The target is an aspartyl protease from Gammaproteobacteria: MIKGYFNLRGELFFDIELKATDSSIVIVNALLDTGFTDWLAMNIQDIDSLGWSCIKTQEKQTAGGIIEFNHYAGTVFFDNQEMTIPVIGGGEFTHVLMGLQWLNNRRLVVDRKMDLLTLT

The starting antibody Fv, numbered sequentially along each chain, is: VH: QVQLVQSGAEVKKPGASVKVSCKASGYTFTNYAIHWVRQAPGQGLEWVGWIDPRDGDTFYAQKFRGRVTMTRDTSISTAYMELSRLRSDDTAVYYCARAPILGRSGQPDYWGRGTLVTVSS VL: QAVLTQPPSVSGAPGQRVTISCTGSSSNNGGGVLFHWYQQLPGTAPKLLIYGKNYRPSGVPDRFSGSKSGTSASLAITGLQAEDEADYYCQSSDSRLEDVVFGGGTQLTVL

Computed backbone of the complex, before any changes:
């Protein structure tokens, strides 16, 4: 059972561990965004600090214009498992975002009454 | 090889200000926060604050707000801590240390050797 | 506000196991607090010993280990050696406050 927490605004956070290319571990507070359909999104500067390699670049149309997204192969630890996942990098991200892929084969419980946030 | 080289010891009178420097080498300066931690003689470690060298954003321990200013010059990979209105109980060794910017971990991994600041009349 | 409590001193004989406790203030379900450990040899700067749940920087031997339970953390040293005589500090961060807090330190004496 993985426990998350709510911030003061009620947003959903889980801790994940990012493995940099020098094998050091960076522990981050990741915001779970159920409107994000992929694995992980981060600021490009943060990805650069981890040393992760860009594997492709993609453009997407938004209300604010065309935004360029880079895709990276990232190594993470979650629920005592090391995984290599796709990571989307962009200049606009102010949080590390966790998307819907993290919910595959898992139960998310969000209980504001009991102050409980879990993945099982 | 990661190094943090600090400026030399300083002797100040009460009411003065001191500015300590911390020059980084052996890594990408903008990838790590710089923390400042002090240690009074015979005492434990006391966190002063951190600076994000990317944009100069800072966060100070409540005890030092209003008296401390942290800055950096990315062109020379150097961070600074200035402490004003010095008192005798500000006498301490002041360390700089780097920590990952990303996340909440804040684990200073490489430390400077410290700068002794002595405040006496 | 946030306080980390460590015993002021601990001691052990060579080859023995010692533990150093670090007790902090409570936080939301314990998920928002991380603990790190530092060794400070006499006359030197602190050195990062353990970070996160039990990660060791390169060069730190595996006889040093850390654990966490809620808002408390523990450093364990097995196979105690004379050169382990030092001051040990725990350090925490609270993701909600961005504060960094050091414990008062523990002086380890090797008998």
């Amino acid at each position: 059972m993985i426990k998350g927490y709510f911030n003061l605004r009620g947003e959903l956070f889980f801790d994940i561990e990012l493995k940099a290319t020098d094998s050091s571990i960076v522990i981050v507070n990741a915001l779970l965004d159920t409107g994000f359909t992929d694995w992980l999104a981060m600021n490009i500067q943060d990805i650069d600090s981890l040393g992760w390699s860009c594997i492709k670049t993609q453009e997407k149309q938004t209300a604010g214009g065309i935004i360029e997204f880079n895709h990276y192969a990232g190594t993470v630890f979650f629920d005592n498992q090391e995984m290599t996942i796709p990571v989307i990098g962009g200049g606009e991200f102010t949080h590390v975002l966790m998307g819907l892929q993290w919910l595959n084969n898992r139960r998310l419980v969000v209980d504001r009454k009991m102050d409980l946030l879990t993945l099982t | 090889q990661v190094q943090l080289v600090q400026s030399g010891a300083e002797v100040k009178k009460p009411g003065a200000s001191v500015k300590v420097s911390c020059k980084a080498s052996g890594y990408t300066f903008t990838n790590y926060a710089i923390h400042w931690v002090r240690q009074a003689p015979g005492q434990g470690l006391e966190w002063v604050g951190w600076i994000d060298p990317r944009d100069g954003d800072t966060f100070y321990a409540q005890k030092f707000r209003g008296r401390v200013t942290m800055t950096r010059d990315t062109s020379i990979s150097t961070a600074y801590m200035e402490l004003s209105r010095l008192r005798s109980d500000d006498t301490a060794v002041y360390y700089c240390a780097r920590a990952p910017i990303l996340g909440r971990s804040g684990q200073p991994d490489y430390w400077g050797r410290g700068t002794l600041v002595t405040v006496s009349s | 506000q946030a306080v980390l409590t460590q015993p002021p001193s601990v001691s052990g004989a060579p080859g023995q196991r010692v533990t150093i406790s670090c007790t902090g203030s409570s936080s939301n379900n314990g998920g928002g607090v991380l603990f790190h450990w530092y060794q400070q040899l006499p006359g030197t700067a602190p050195k990062l010993l353990i970070y996160g749940k039990n990660y060791r920087p390169s060069g730190v031997p595996d006889r040093f280990s850390g654990s966490k339970s809620g808002t408390s953390a523990s450093l364990a040293i097995t196979g105690l050696q004379a050169e382990d005589e030092a001051d040990y500090y725990c350090q925490s961060s609270d993701s909600r406050l961005e504060d960094v807090v050091f414990g008062g330190g523990t002086q380890l004496t090797v008998l």

All structures and outcomes here are computed predictions, not laboratory measurements.

In round one, heavy N31S with light Y51P is set against the starting design, our parent, and its predicted binding is far inferior. Heavy Asn31 rests on target Ser49, while light Tyr51 lies against target Ile25 and hydrogen-bonds to its backbone. The variant cannot be placed reliably. Proline could not donate that bond, though either replacement may be responsible.

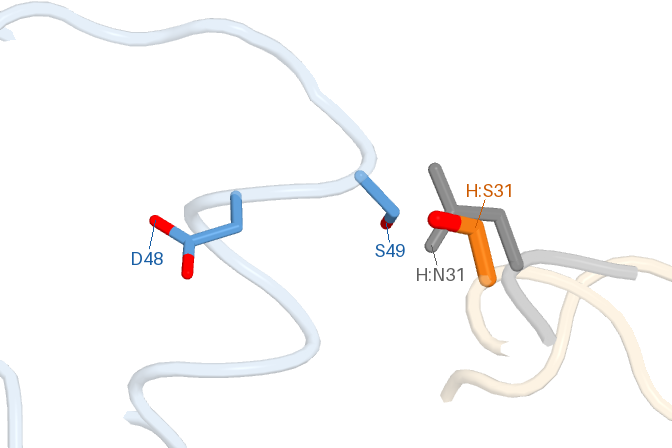
Heavy N31S near target Asp48 and Ser49, with the old side chain gray, the new one orange and target residues blue. These views use one predicted model apiece and draw its polar contacts as dashes; the text counts only contacts that most of the models share.

If heavy Y32V, heavy G103T and light Y55K are introduced, binding is expected to weaken sharply. The two heavy positions only graze the target, but light Tyr55 hydrogen-bonds to target Glu17 and covers Ile25. Losing that ring is a plausible cost, although no dependable pose emerges to confirm it.

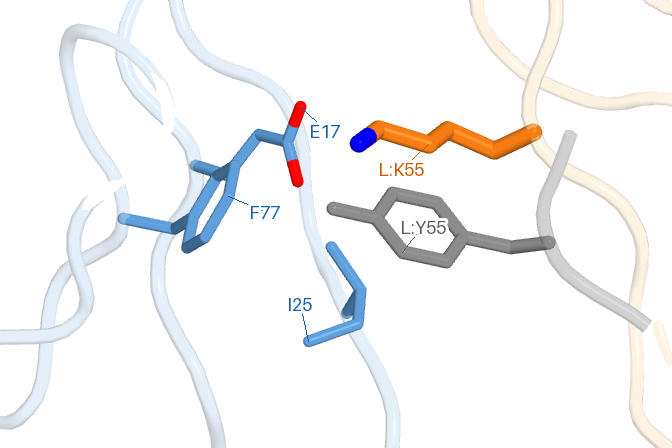
Light Y55K with target Glu17, Ile25 and Phe77.

Carrying heavy R104S and Q107Y, the binder forms a weaker predicted interaction than the parent. Heavy Arg104 and Gln107 merely brush target Asn29 and Ile25, respectively, and the variant's placement is uncertain, so the contacts leave this loss unexplained.

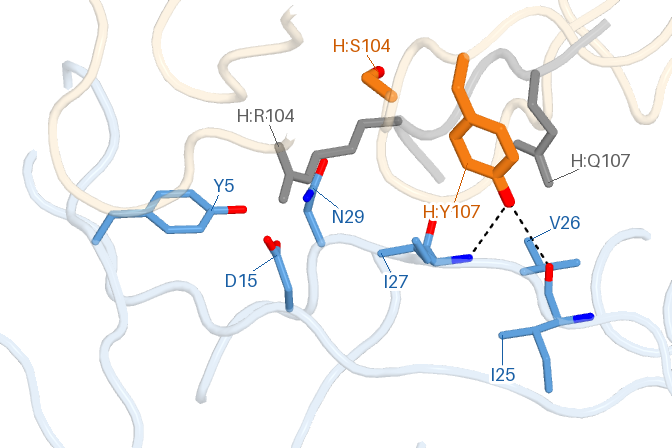
Heavy R104S and Q107Y with target residues including Ile25, Ile27 and Asn29.

For heavy P100L, heavy G103D and light G30D, the prediction is a gain of affinity. Heavy Leu100 keeps proline's contact with target Val26, and heavy Asp103 joins it there. Light Asp30 forms a salt bridge to target Lys3 where glycine had no lasting contact, and light Ser95 picks up target Tyr5. Both packing and charge pairing may contribute, and all three replacements pass into the new parent.

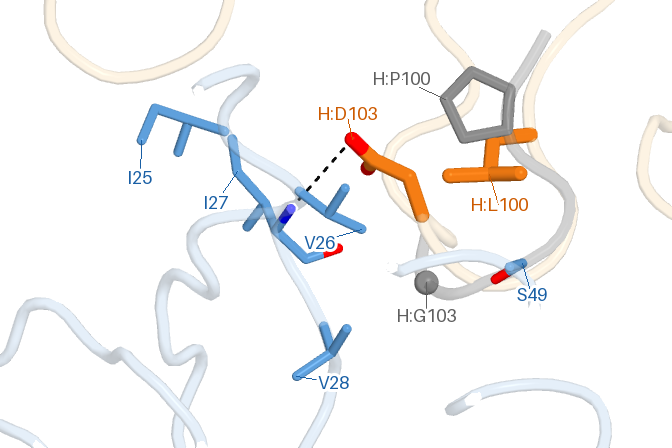
Heavy G103D and P100L with target Ile25 through Val28 and Ser49.

So here is how heavy D52N, Q107Y and P108L fare with light N29L: the variant is predicted to bind better, and becomes the parent. Heavy Tyr107 hydrogen-bonds to the backbone of target Ile25, which glutamine was not holding, while heavy positions 52 and 108 stay out of steady contact. Light Leu29 gives up asparagine's contacts with target Tyr5, Phe6 and Asp115, and heavy Arg54 gains packing against target Gln45. The new bond to the target strand may outweigh the losses, but no replacement is tested alone.

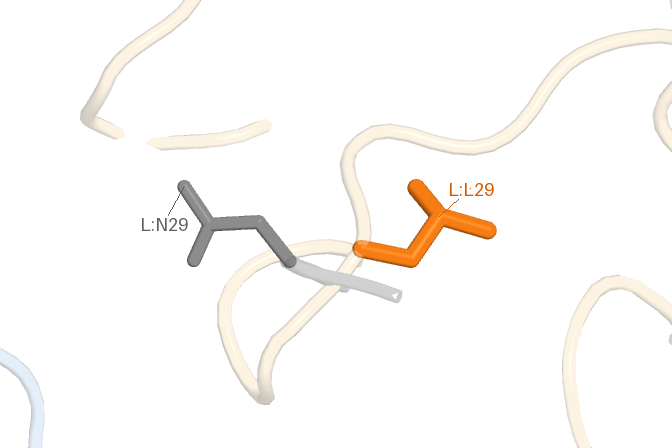
Light N29L, with the old binder laid onto the new pose and no target residue close enough to draw.

Following heavy L100V, D103T and R104G, the complex shows severely impaired predicted binding. In the parent, heavy Asp103 and the main chain of heavy Arg104, both in CDR-H3, hydrogen-bond to the backbone of target Ile27. Both bonds now go, and in the shifted pose heavy Leu102 leaves target Met42 and Leu50. Heavy Val100 still meets target Val26, so the lost grip on the strand seems the likelier cause.

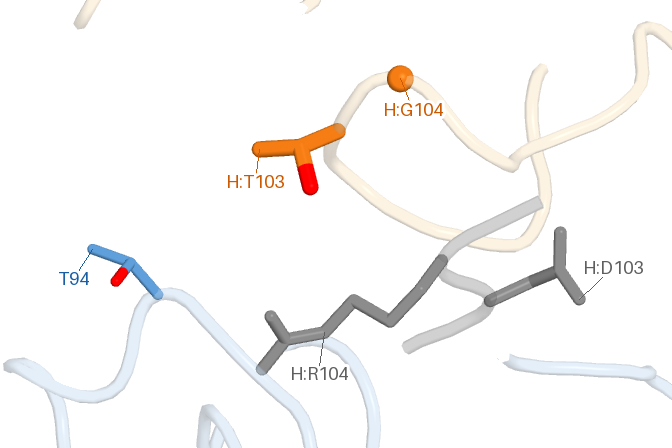
Heavy D103T and R104G near target Thr94, with the old binder overlaid on the new pose.

Set against the parent, heavy D103P with light R96K is computed to bind less well. Heavy Pro103, which has no hydrogen-bond donor and a constrained backbone, loses the bond to target Ile27. Light position 96 just trades one glancing contact for another. The binder shifts, gaining backbone bonds to target Gln45 and Ser49 but breaking the salt bridge from heavy Arg54 to target Asp46.

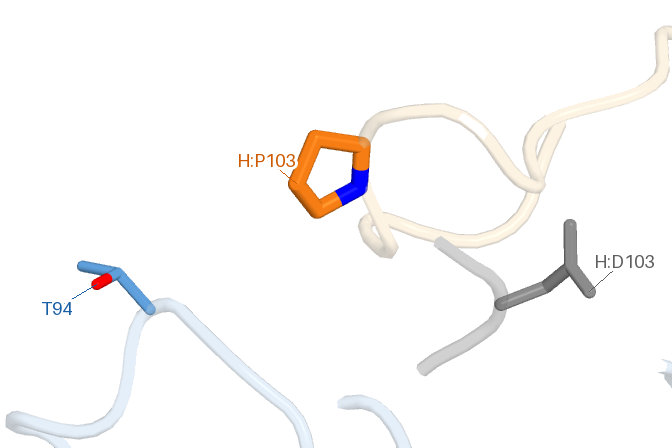
Heavy D103P near target Thr94, with the old binder superposed on the new pose.

If heavy N31S, R54N, R104W and S105K go in, predicted binding falls steeply. Neutral heavy Asn54 still touches target Gln45 but cannot form arginine's salt bridge with Asp46. As the pose moves, heavy Asp103, Trp104 and Lys105 all let go of target Ile27. New contacts from heavy Ser31 to target Asp48 and Ser49 apparently do not compensate.

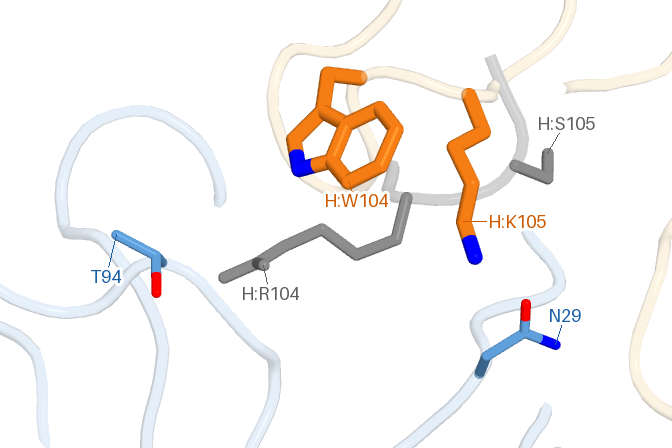
Heavy R104W and S105K near target Asn29 and Thr94, with the old binder laid onto the new pose.

With heavy L102I and D103V, the modelled interaction is far weaker than the parent's. Heavy Ile102 reaches the same largely hydrophobic patch as leucine: target Val26, Val28, Met42, Asp46 and Leu50. However, the pose shifts, heavy positions 103 and 104 lose their bonds to target Ile27, and heavy Arg54 loses its salt bridge. Adjacent beta-branched residues may favor a different loop shape.

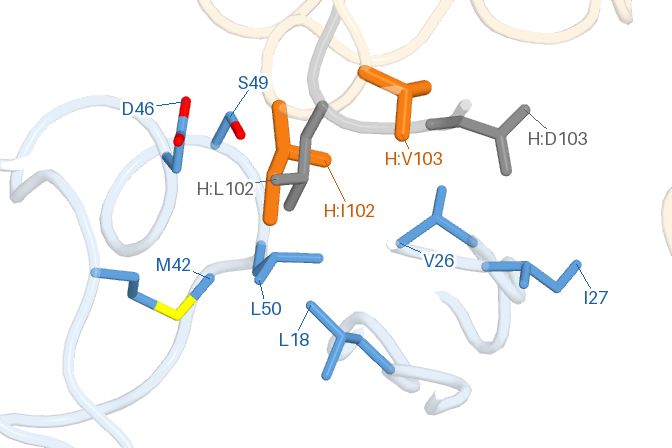
Heavy L102I and D103V with target residues including Val26, Ile27, Met42 and Leu50.

For heavy D103G with light L34V, K53L and R96G, the predicted outcome is a large loss of affinity. In the parent, heavy Asp103 and light Leu34 both hold target Ile27, whereas light Lys53 and Arg96 only skim the surface. Trimming the first two may be the cost, but the variant's pose is too uncertain to tell.

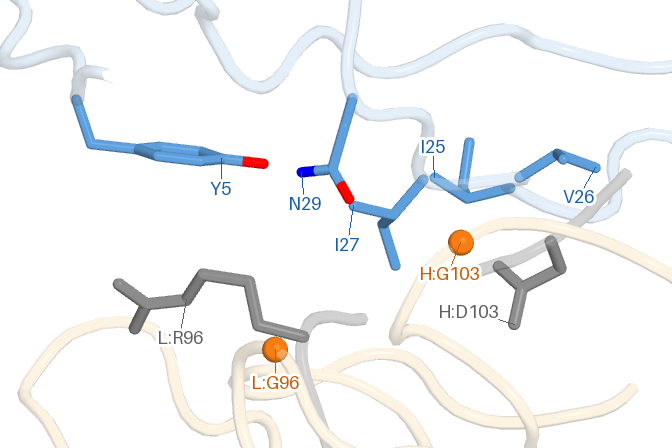
Heavy D103G and light R96G near target Tyr5, Ile27 and Asn29, with the variant laid onto the parent's pose.

Here is the story for heavy L100W, L102V and S105G: predicted binding is worse. Heavy Trp100 spreads beyond target Val26 onto Ala20, Ser24, Ser49 and Leu50, while the shorter heavy Val102 retains only target Val26 and Asp46. Heavy Gly105 drops serine's contact with target Ile27, and the shifted loop loses its hydrogen bonds there too. Broader packing at one position seems unable to repay those losses.

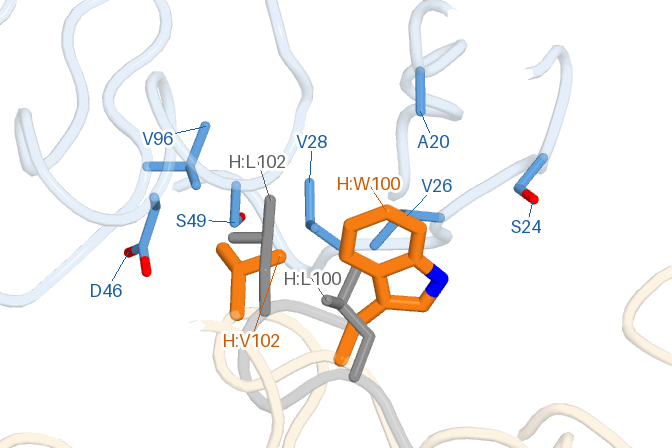
Heavy L102V and L100W with target residues including Ala20, Val26, Val28 and Asp46.

Following heavy S105K with light G31F and R96Q, the complex shows impaired predicted binding. Heavy Lys105 swaps contact with target Ile27 for a salt bridge to Asp15, light Phe31 reaches target Lys3, and light Gln96 remains peripheral. Meanwhile, heavy Arg104 loses its backbone bond to target Ile27 and its packing against Val28 and Asn29. The new charge pair may draw the loop away from the strand.

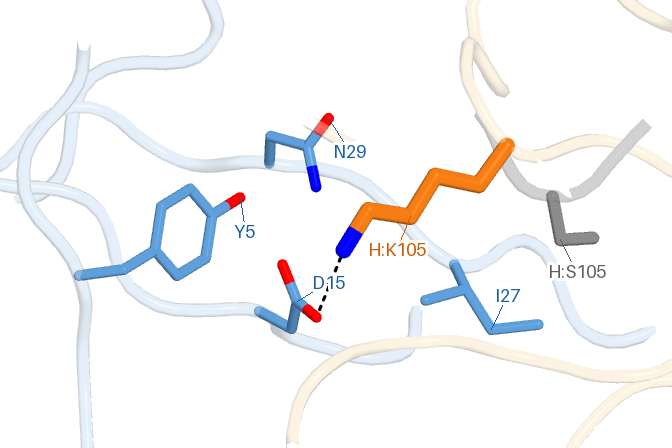
Heavy S105K with target Tyr5, Asp15, Ile27 and Asn29.

When heavy N31S, L100P and D103P with light D30G are set against the parent, computed binding is far inferior. Heavy Pro100 still meets target Val26, and light position 30 has no lasting contact either way. Heavy Ser31 loosens from target Ser49, and heavy positions 103 and 104 lose their bonds to target Ile27, perhaps because two prolines restrict the loop.

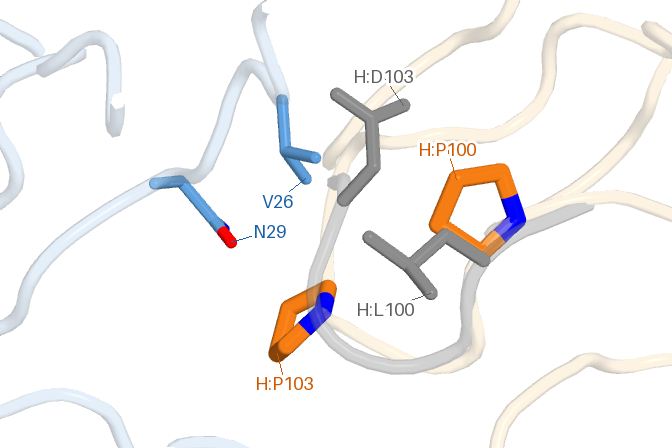
Heavy D103P and L100P near target Val26 and Asn29, with the old binder overlaid on the new pose.

If heavy R104N and light L34I, K53N and R96F are introduced, binding is expected to weaken greatly. Light Ile34 stays on target Ile27, light Asn53 remains marginal, and light Phe96 finds target Leu8. But heavy Asn104 disengages, heavy Leu102 leaves target Val28 and Met42, and heavy Arg54 switches from target Asp46 to Asp48. The binder seems to slide into a poorer fit.

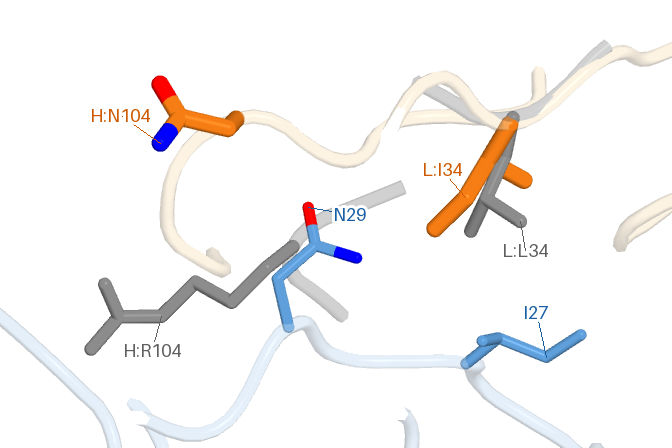
Heavy R104N and light L34I near target Ile27 and Asn29, with the old binder superposed on the new pose.

Carrying heavy R104S and G106N, the binder forms a stronger predicted interaction than the parent, and both replacements stay. Heavy Ser104 keeps the main-chain bond to target Ile27 and trades arginine's packing for hydrogen bonds to that residue's backbone and to target Asn29. Heavy Asn106 makes no steady contact, though it might shape the loop. R104S also appears in the losing third round, so its value probably depends on its neighbors.

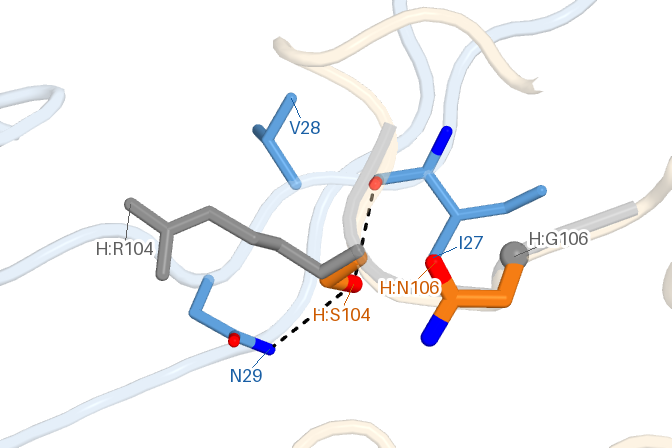
Heavy R104S and G106N with target Ile27, Val28 and Asn29.

This variant is the best overall, with a confidently modelled interface and far better predicted binding than the start: VH: QVQLVQSGAEVKKPGASVKVSCKASGYTFTNYAIHWVRQAPGQGLEWVGWINPRDGDTFYAQKFRGRVTMTRDTSISTAYMELSRLRSDDTAVYYCARALILDSSNYLDYWGRGTLVTVSS VL: QAVLTQPPSVSGAPGQRVTISCTGSSSNLDGGVLFHWYQQLPGTAPKLLIYGKNYRPSGVPDRFSGSKSGTSASLAITGLQAEDEADYYCQSSDSRLEDVVFGGGTQLTVL

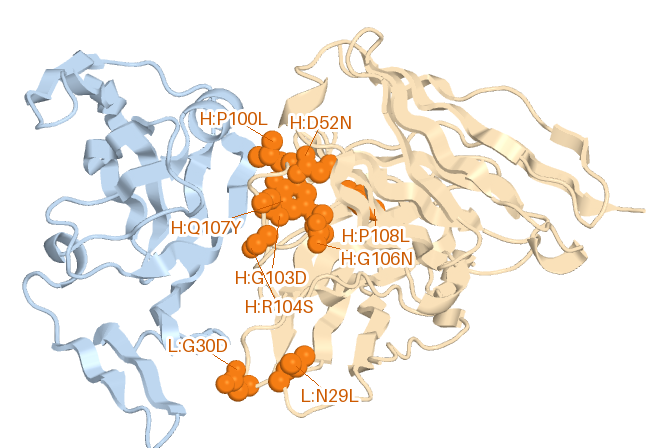
The final complex, with the target pale blue, the binder pale orange and side chains that differ from the start as orange spheres.

The predictions favor a binder that grips the target strand from Ile25 to Asn29. In CDR-H3, that means leucines at heavy 100 and 102 for the hydrophobic surface around target Val26, and hydrogen bonds to the strand's backbone from heavy Asp103, Ser104 and Tyr107. Light Tyr51 and Tyr55 combine ring packing on target Ile25 with hydrogen bonds, light Leu34 covers target Ile27, and heavy Arg54 supplies a positive charge for target Asp46. Although replacements always come in groups, the predictions argue against replacing heavy Asp103, shortening heavy Leu102, removing either light tyrosine, or adding bulk or charge at the expense of the bonds to target Ile27.